# Editing a nanobody against archaeal translation initiation factor 6

The target is archaeal translation initiation factor 6, a protein that associates with the large ribosomal subunit. The site consists of a strand, nearby helices and adjoining loops. All structures and binding effects described here are computed, not measured.

Target sequence: MEIRLETVLGSAEVGLFALPTDRYVILSKEINPSKVRVFQQVLKVDTILTSLADSILVAPFAAGNSNGLLLSKLVVDEELKKIKAALPDLNIHRLDTKYTAVGNLILCNDRGAVVSSLLGKNVAKVVADVLGTETVSSTVANRSYVGSLVAATNVGALVFVDAEDDELKLVEDVLHVNVDTGTVNGGVLFPRSGIAANSSGAIVGALTTGPELMTISRVFQR

Starting nanobody: QLQLVESGGGLVQAGGSLRLSCTASGFASSMGWFRQGPGKEREFVASIWSSGRIINYADSVKGRFTISRDNAKNTLYLQMNSLKSEDTAVYYCAAGNVFTDDPEVLRELLVYWGKGTRVTVSS

In silico complex, binder last:
Amino acid sequence: MEIRLETVLGSAEVGLFALPTDRYVILSKEINPSKVRVFQQVLKVDTILTSLADSILVAPFAAGNSNGLLLSKLVVDEELKKIKAALPDLNIHRLDTKYTAVGNLILCNDRGAVVSSLLGKNVAKVVADVLGTETVSSTVANRSYVGSLVAATNVGALVFVDAEDDELKLVEDVLHVNVDTGTVNGGVLFPRSGIAANSSGAIVGALTTGPELMTISRVFQR
Amino acid sequence: QLQLVESGGGLVQAGGSLRLSCTASGFASSMGWFRQGPGKEREFVASIWSSGRIINYADSVKGRFTISRDNAKNTLYLQMNSLKSEDTAVYYCAAGNVFTDDPEVLRELLVYWGKGTRVTVSS
């Protein structure tokens, strides 16, 4: 497994510009080609360069796994058409909900999903159907933005440091991965913001310290 | 290491047609054609994604050239019709795993390149 320290668009918050899976990665189209090559080398999956909601950010506007992709209602038709053309066999759905930053509310991998109760039971069923997984409603650190508080792969998950033991157990059980708590980028509490990872490797924000990297390596290597 | 071998180049009269092929040693999600004319920089011609979706054509070839692929044979094609002397170039097959509609980004991110096949259009 390869780990690379990087900045993207001058930011150490490298995870905000990417949605990685074991089948594809969606990257912000504004990323310089030299940085795109790093993502290609590390993640080793098809790379889809696009905007979502006309934004340079990806993470708030999408959640996905190898089976499906959930998009914010703010994602425009042209963006949706490009993604469908690139991934014609993927289950793709724009969520009908008042919450536009749906990527912050959905935590998933190929085996399970943890969703915010803010989405409600009807939307959670759509999430389960699109991702092809069981879906459980929960918090992380008693907060509803479960998608932003965890960086997860099919190997491991790094969770916000104040998560309770029962929340860590839930994430472990639902996603079927090793779980630990930690920070990124020199103490940043939101692992999703500083990590773009899949089973092949991780791109990690350049401000991440040696101790933080030891935890990240342990979590994502198994 | 993916290997790309182009074929089908040759001499053809203006107004004529030619079909280029590129056989890859394995699957690639993104494939495209580029060309380099005498004294010119390499330029984008056309690109196609694994779904069969034509990503883009250069304006200079739209309506005259058709890109296609056969995924079962790992083969890329370029049907060139209504050829002009300006189409004289070495044509390169390229491949990678990036989906983009920006030809310059595509040129930089396609990793595998063939050695090219020469097309000469006589007037």
């Amino acid at each position: 497994m390869e780990i690379r320290l990087e900045t993207v668009l001058g930011s150490a918050e490298v995870g905000l510009f990417a949605l990685p899976t074991d089948r594809y990665v969606i990257l912000s189209k504004e990323i310089n080609p030299s940085k795109v090559r790093v993502f290609q080398q590390v993640l080793k999956v098809d790379t889809i360069l696009t905007s979502l909601a006309d934004s340079i950010l990806v993470a708030p506007f999408a959640a996905g796994n190898s089976n499906g992709l959930l998009l914010s209602k703010l994602v425009v038709d042209e963006e949706l058409k490009k993604i469908k053309a690139a991934l014609p066999d993927l289950n793709i759905h724009r969520l009908d909900t008042k919450y536009t930053a749906v990527g912050n509310l959905i935590l998933c991998n190929d085996r399970g999903a943890v969703v915010s109760s803010l989405l409600g039971k009807n939307v959670a069923k759509v999430v389960a159907d699109v991702l092809g997984t069981e879906t459980v409603s929960s918090t992380v650190a008693n907060r509803s933005y479960v998608g932003s508080l965890v960086a997860a792969t099919n190997v491991g998950a790094l969770v916000f440091v104040d998560a309770e033991d029962d929340e860590l157990k839930l994430v472990e059980d639902v996603l079927h991965v090793n779980v630990d708590t930690g920070t990124v980028n020199g103490g940043v509490l939101f692992p999703r913001s500083g990590i773009a990872a899949n089973s092949s490797g991780a791109i990690v924000g350049a401000l991440t310290t040696g101790p933080e990297l030891m935890t990240i390596s342990r979590v994502f290597q198994r | 290491q993916l290997q790309l071998v182009e074929s089908g180049g040759g001499l053809v009269q203006a107004g004529g047609s030619l079909r280029l092929s590129c056989t890859a040693s394995g699957f690639a999600s993104s494939m495209g054609w580029f060309r380099q004319g005498p004294g010119k920089e390499r330029e984008f011609v056309a690109s196609i994604w694994s779904s069969g979706r034509i990503i883009n054509y250069a304006d200079s070839v739209k309506g005259r050239f058709t890109i296609s692929r056969d995924n079962a044979k790992n083969t890329l094609y370029l049907q060139m019709n209504s050829l002009k002397s300006e189409d004289t170039a070495v044509y390169y097959c390229a491949a990678g795993n990036v989906f983009t509609d920006d030809p310059e980004v595509l040129r930089e991110l396609l990793v595998y390149w063939g050695k090219g096949t020469r097309v000469t259009v006589s007037s």

Numbering is sequential along each chain and follows no antibody scheme. Each round edits the reference, the best design so far, beginning with the starting nanobody.

## Round 1: Trp49Phe

Binder Trp49, in the CDR2 loop, rests against target Asp46, Ile48 and Ala86 and hydrogen-bonds to the Ala86 backbone. Phenylalanine here is predicted to be very harmful. No reliable binding arrangement emerges, perhaps because the smaller ring covers too little of this patch. The reference keeps tryptophan.

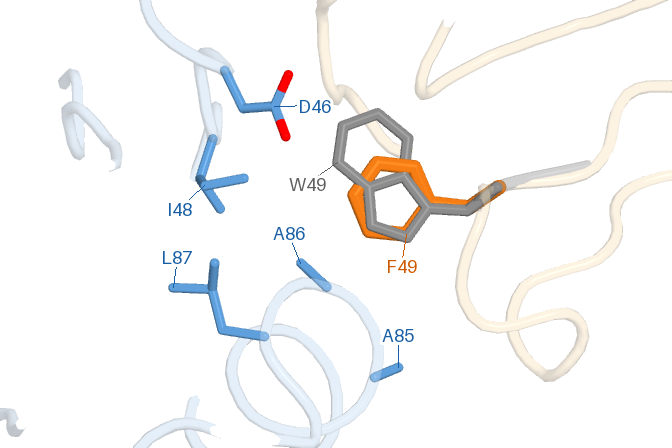
Trp49Phe is laid onto the earlier pose near target Asp46, Ile48 and Ala86, with the old side chain gray, the new one orange and target residues blue. Dashes in these pictures mark polar contacts in a single prediction; some don't hold up in repeat predictions, and the text doesn't count them.

## Round 2: Ser29Val + Val98Gln

Binder Ser29, in CDR1, hydrogen-bonds to target Asp46, while Val98, in CDR3, touches target Leu49. Predicted binding is essentially unchanged, and the reference stands. The nanobody docks differently, with Val29 against target Ile56 and Leu57 and Gln98 against target Leu16, so the result says little about tolerance at the original site.

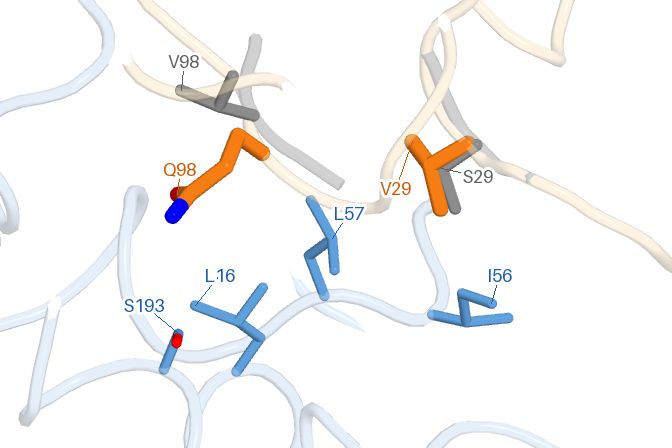
Ser29Val + Val98Gln appears near target Leu16, Ile56 and Leu57, with the old binder laid onto the new pose.

## Round 3: Arg53Trp + Val98Ser

Binder Arg53, in CDR2, lies against target Ala85, and Val98 against target Leu49. Computed binding goes down sharply, and both edits are dropped. Trp53 finds no steady partner. Ser98 hydrogen-bonds to target Thr47, but binder Asn97 loses its hydrogen bonds to target Gln40 and the Val45 backbone. Either edit could be responsible.

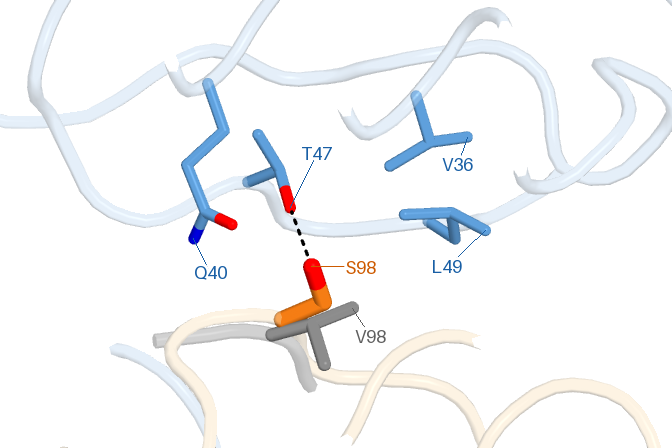
Val98Ser is shown with target Val36, Gln40, Thr47 and Leu49.

## Round 4: Ser51Trp

In CDR2, Ser51 hydrogen-bonds to the target's Ala85 backbone and touches its Pro88. The calculation disfavors the edit, so serine stays. Trp51 makes no lasting contact, and binder Ile54 replaces Arg53 against Ala85. The bulky ring probably cannot reproduce the close approach of a small hydroxyl.

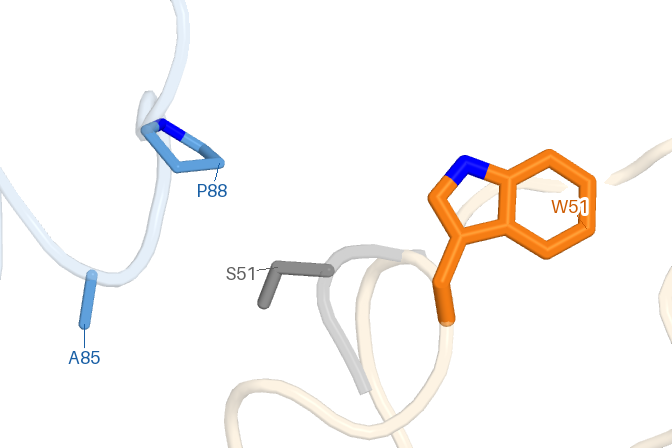
Ser51Trp is shown beside target Ala85 and Pro88.

## Round 5: Trp49Phe + Leu109Trp

Binder Trp49 spans target Asp46, Ile48 and Ala86, while Leu109, in CDR3, sits on target helix residues Pro33, Val36 and Arg37. Predicted binding is reduced, and the reference holds. In a different pose, Phe49 meets target Ser55, Leu57 and Phe61, and Trp109 meets target Asn104, Ser148 and Phe190. The move suggests that the pair fits the original site poorly.

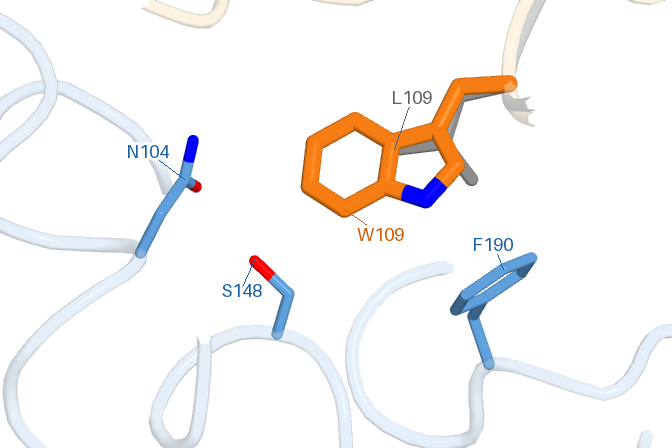
Leu109Trp appears near target Asn104, Ser148 and Phe190, with the old binder laid onto the new pose.

## Round 6: Ser29His

Binder Ser29, the hydrogen-bond partner of target Asp46, now changes alone. The edit is predicted to be severely damaging and is discarded. The variant cannot be placed with confidence, possibly because histidine's ring is too large for the space beside that carboxylate.

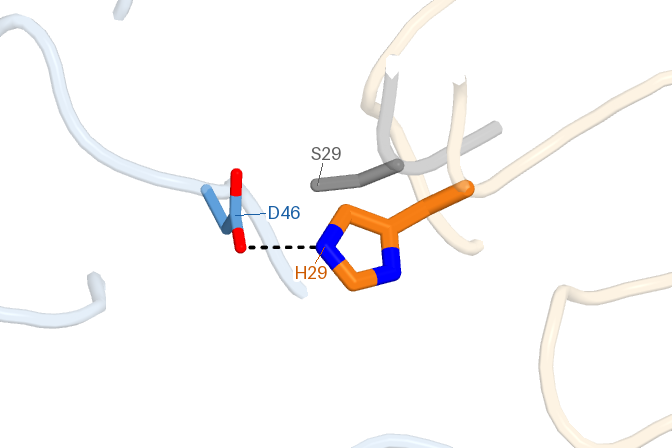
Ser29His is shown beside target Asp46.

## Round 7: Asp101Glu + Val111Asp

In CDR3, Asp101 forms a salt bridge with target Lys82, while Val111 has no steady target contact. Predicted binding is improved, and this variant becomes the reference. Glu101 keeps the bridge, Asp111 forms another with target Arg37, and binder Val98 gains contact with target Thr47. The added charge pair is a plausible cause, although neither edit is tested alone.

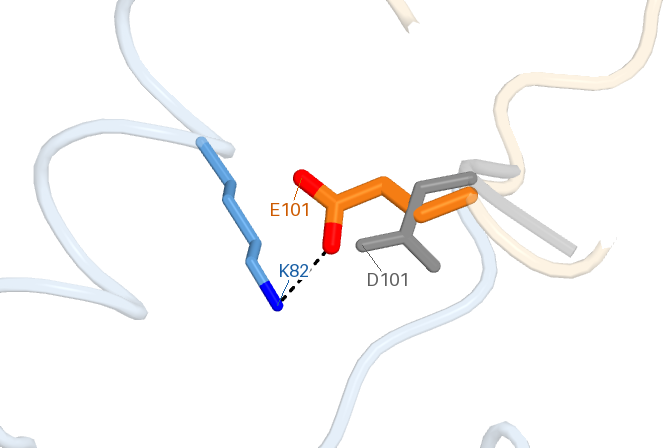
Asp101Glu is shown with target Lys82.

## Round 8: Trp49Tyr + Asp111Thr

Binder Trp49 contacts target Asp46, Ile48 and Ala86, and Asp111 pairs with target Arg37. The calculation strongly disfavors the combination, leaving the reference in place. Tyr49 hydrogen-bonds to Asp46 and touches Ala86, but loses Ile48 and the backbone hydrogen bond. Neutral Thr111 gives up the salt bridge, and binder Asn97 releases target Gln40. Lost packing and lost charge pairing may both contribute.

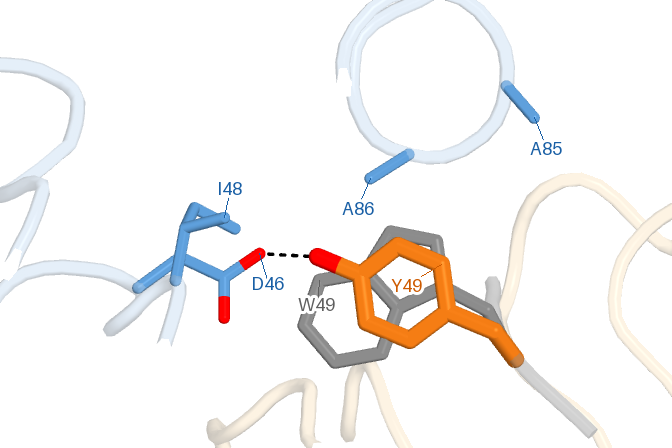
Trp49Tyr is shown among target Asp46, Ile48, Ala85 and Ala86.

## Round 9: Glu108Val + Leu109Ser

Binder Glu108 touches target Pro33 and uses its backbone to hydrogen-bond to target Arg37, while neighboring Leu109 covers Pro33, Val36 and Arg37. Computed binding falls steeply, so neither edit is kept. No dependable pose results. Removing leucine's nonpolar bulk from the helix is a likely cost, but its effect cannot be separated from that of Glu108Val.

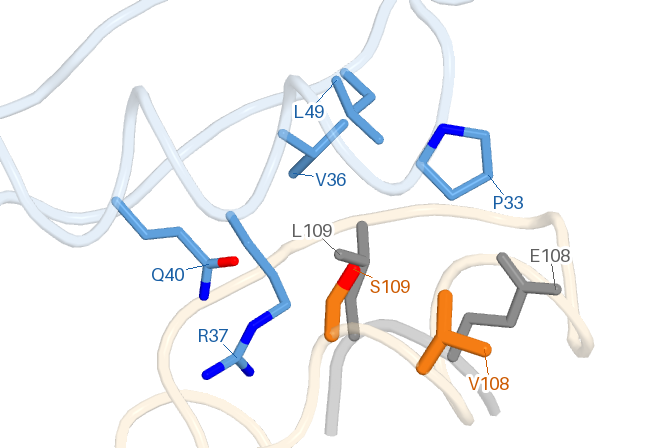
Glu108Val + Leu109Ser is shown near target Pro33, Val36 and Arg37.

## Round 10: Val105Tyr + Glu108Gln

CDR3 residues Val105 and Glu108 both lean on target Pro33. Together the edits are predicted to be helpful, and they enter the reference. Gln108 preserves the glutamate's contacts. Tyr105 retains Pro33, reaches target Leu49 and hydrogen-bonds to the backbone of target Ile31. A long ring with a polar tip seems suited to this junction of loop, helix and strand, though Gln108 may also contribute.

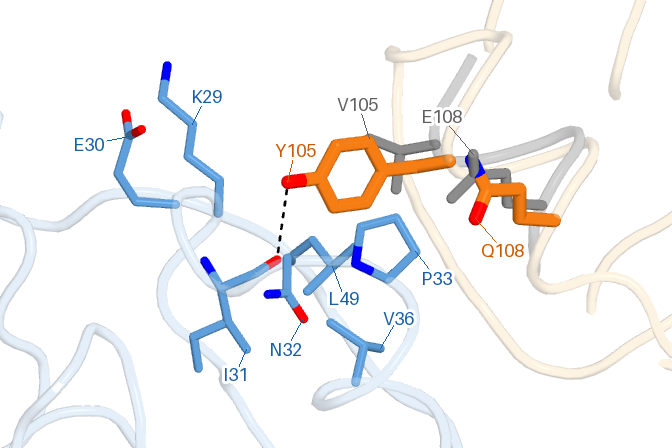
Val105Tyr + Glu108Gln is shown with target Ile31, Pro33 and Leu49.

## Round 11: Phe99Asp + Leu110His

Binder Phe99 pairs backbone to backbone with target strand residues Thr47 and Leu49 and nestles against target Ile48, Ala85 and Ala86. Binder Leu110 only grazes target Arg37. Predicted binding is greatly reduced, and the reference is retained. The complex has no trustworthy arrangement. A charge in the ring's nonpolar seat probably disrupts the strand pairing, but His110 may share the blame.

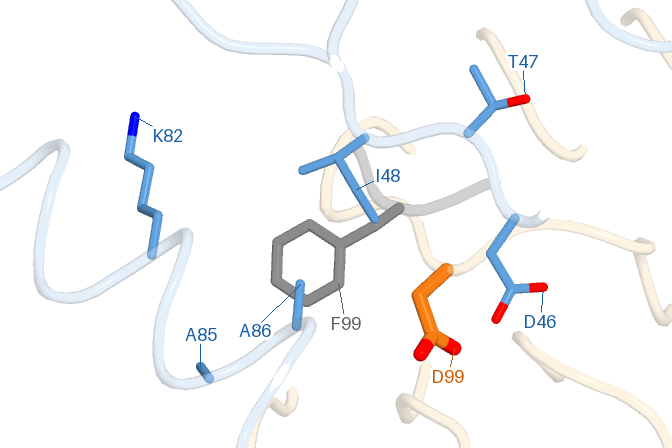
Phe99Asp is laid onto the earlier pose near target Thr47, Ile48, Ala85 and Ala86.

## Round 12: Arg53Leu

Binder Arg53 rests on the target helix at Ala85. Computed binding goes up, and Leu53 joins the reference. Leucine keeps that contact, now accompanied by binder Ile54. Binder Trp49 shifts onto target Lys82 and Ala85, giving up target Asp46 and its hydrogen bond to Ala86, while Ser51 leaves target Pro88. Nonpolar packing around the alanine's methyl group apparently outweighs these losses.

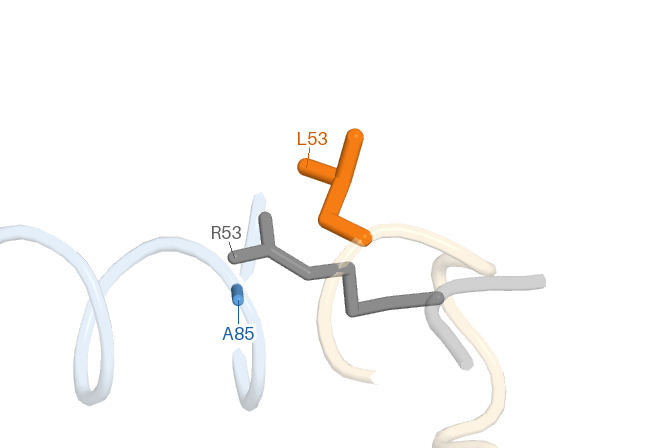
Arg53Leu is shown beside target Ala85.

## Round 13: Val98Lys + Tyr105Asn

Binder Val98 touches target Thr47 and Leu49. Tyr105 now hydrogen-bonds to the target backbone at Lys29 and Ile31 and lies against Ile31, Asn32, Pro33 and Leu49. The pair is predicted to be highly damaging and is set aside. No convincing pose is found, perhaps because both edits put more polar groups beside nonpolar Leu49.

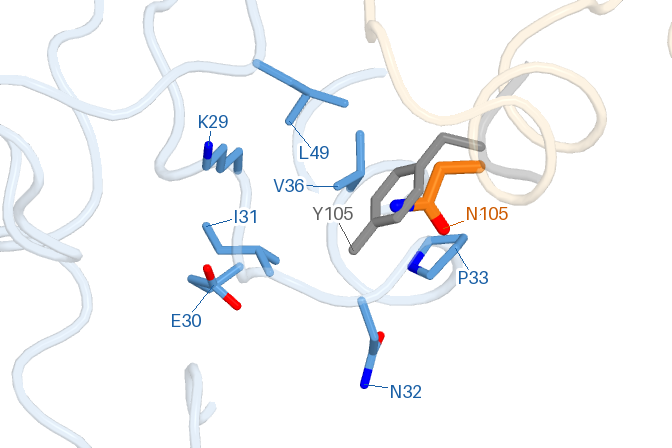
Tyr105Asn is laid onto the earlier pose near target Lys29, Ile31, Pro33 and Leu49.

## Round 14: Tyr105Ser

Binder Tyr105, which links the target's Lys29 to Asn32 loop with Pro33 and Leu49, changes alone. Serine is predicted to be harmful, so tyrosine remains. Ser105 merely brushes Pro33 and Leu49. It still offers a hydroxyl, but is presumably too short to reach the loop backbone.

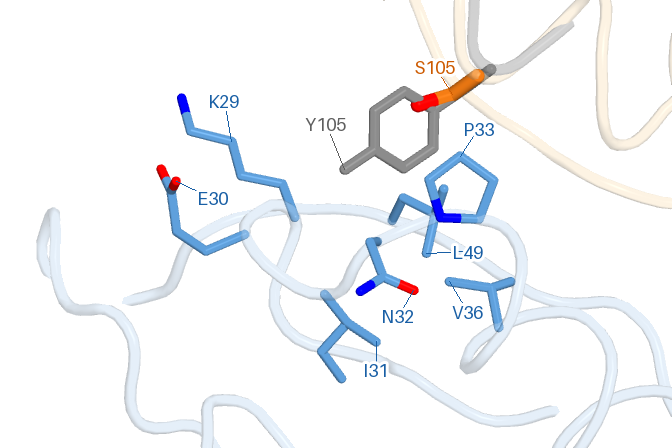
Tyr105Ser is shown with target Lys29, Ile31, Pro33 and Leu49.

## Round 15: Tyr105Pro

Proline replaces the same tyrosine, with its loop hydrogen bonds and ring contacts. Computed binding drops markedly, and the reference stays. Pro105 scarcely reaches target Pro33, and binder Trp49 moves from target Lys82 and Ala85 back toward Asp46 and Ile48. Besides removing the aromatic ring, proline may distort the CDR3 backbone.

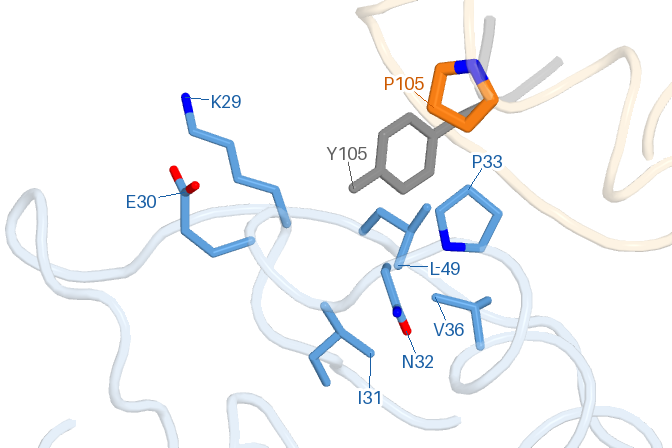
Tyr105Pro is shown with target Lys29, Ile31, Pro33 and Leu49.

## What this target wants from a binder

The best design carries Arg53Leu + Asp101Glu + Val105Tyr + Glu108Gln + Val111Asp. Its predicted binding is greatly improved over the start, and its interface is modelled with confidence.

Final nanobody: QLQLVESGGGLVQAGGSLRLSCTASGFASSMGWFRQGPGKEREFVASIWSSGLIINYADSVKGRFTISRDNAKNTLYLQMNSLKSEDTAVYYCAAGNVFTEDPEYLRQLLDYWGKGTRVTVSS

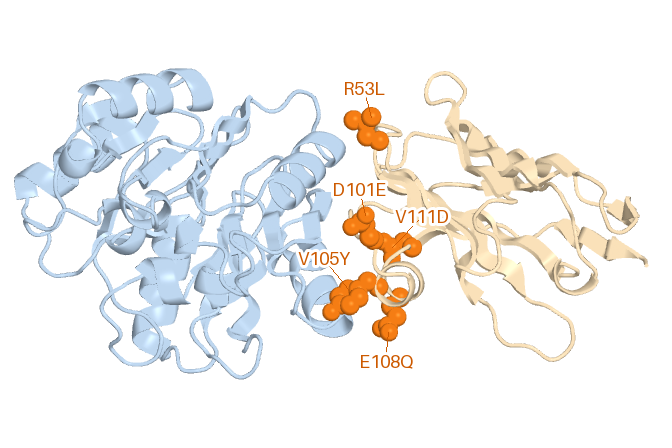
The whole final complex shows the target in pale blue and the binder in pale orange, with side chains that differ from the start as orange spheres.

The predictions favor a CDR3 whose backbone pairs with the target strand through Asn97 and Phe99, supported by nonpolar side chains at 98, 99 and 109. Tyrosine at 105 supplies both packing and the reach to hydrogen-bond to the target loop. Acidic residues at binder positions 101 and 111 complement target Lys82 and Arg37. Around target Ala85 and Ala86, the preferred CDR2 has tryptophan at 49, a small hydroxyl at 51 and leucine at 53, while binder Ser29 suits target Asp46.

The calculations argue against a smaller ring at 49, bulky rings at 29 or 51, and serine or proline at 105. Polar or charged replacements at 98, 99 and 109 also look unpromising at this site, although that evidence comes only from paired edits.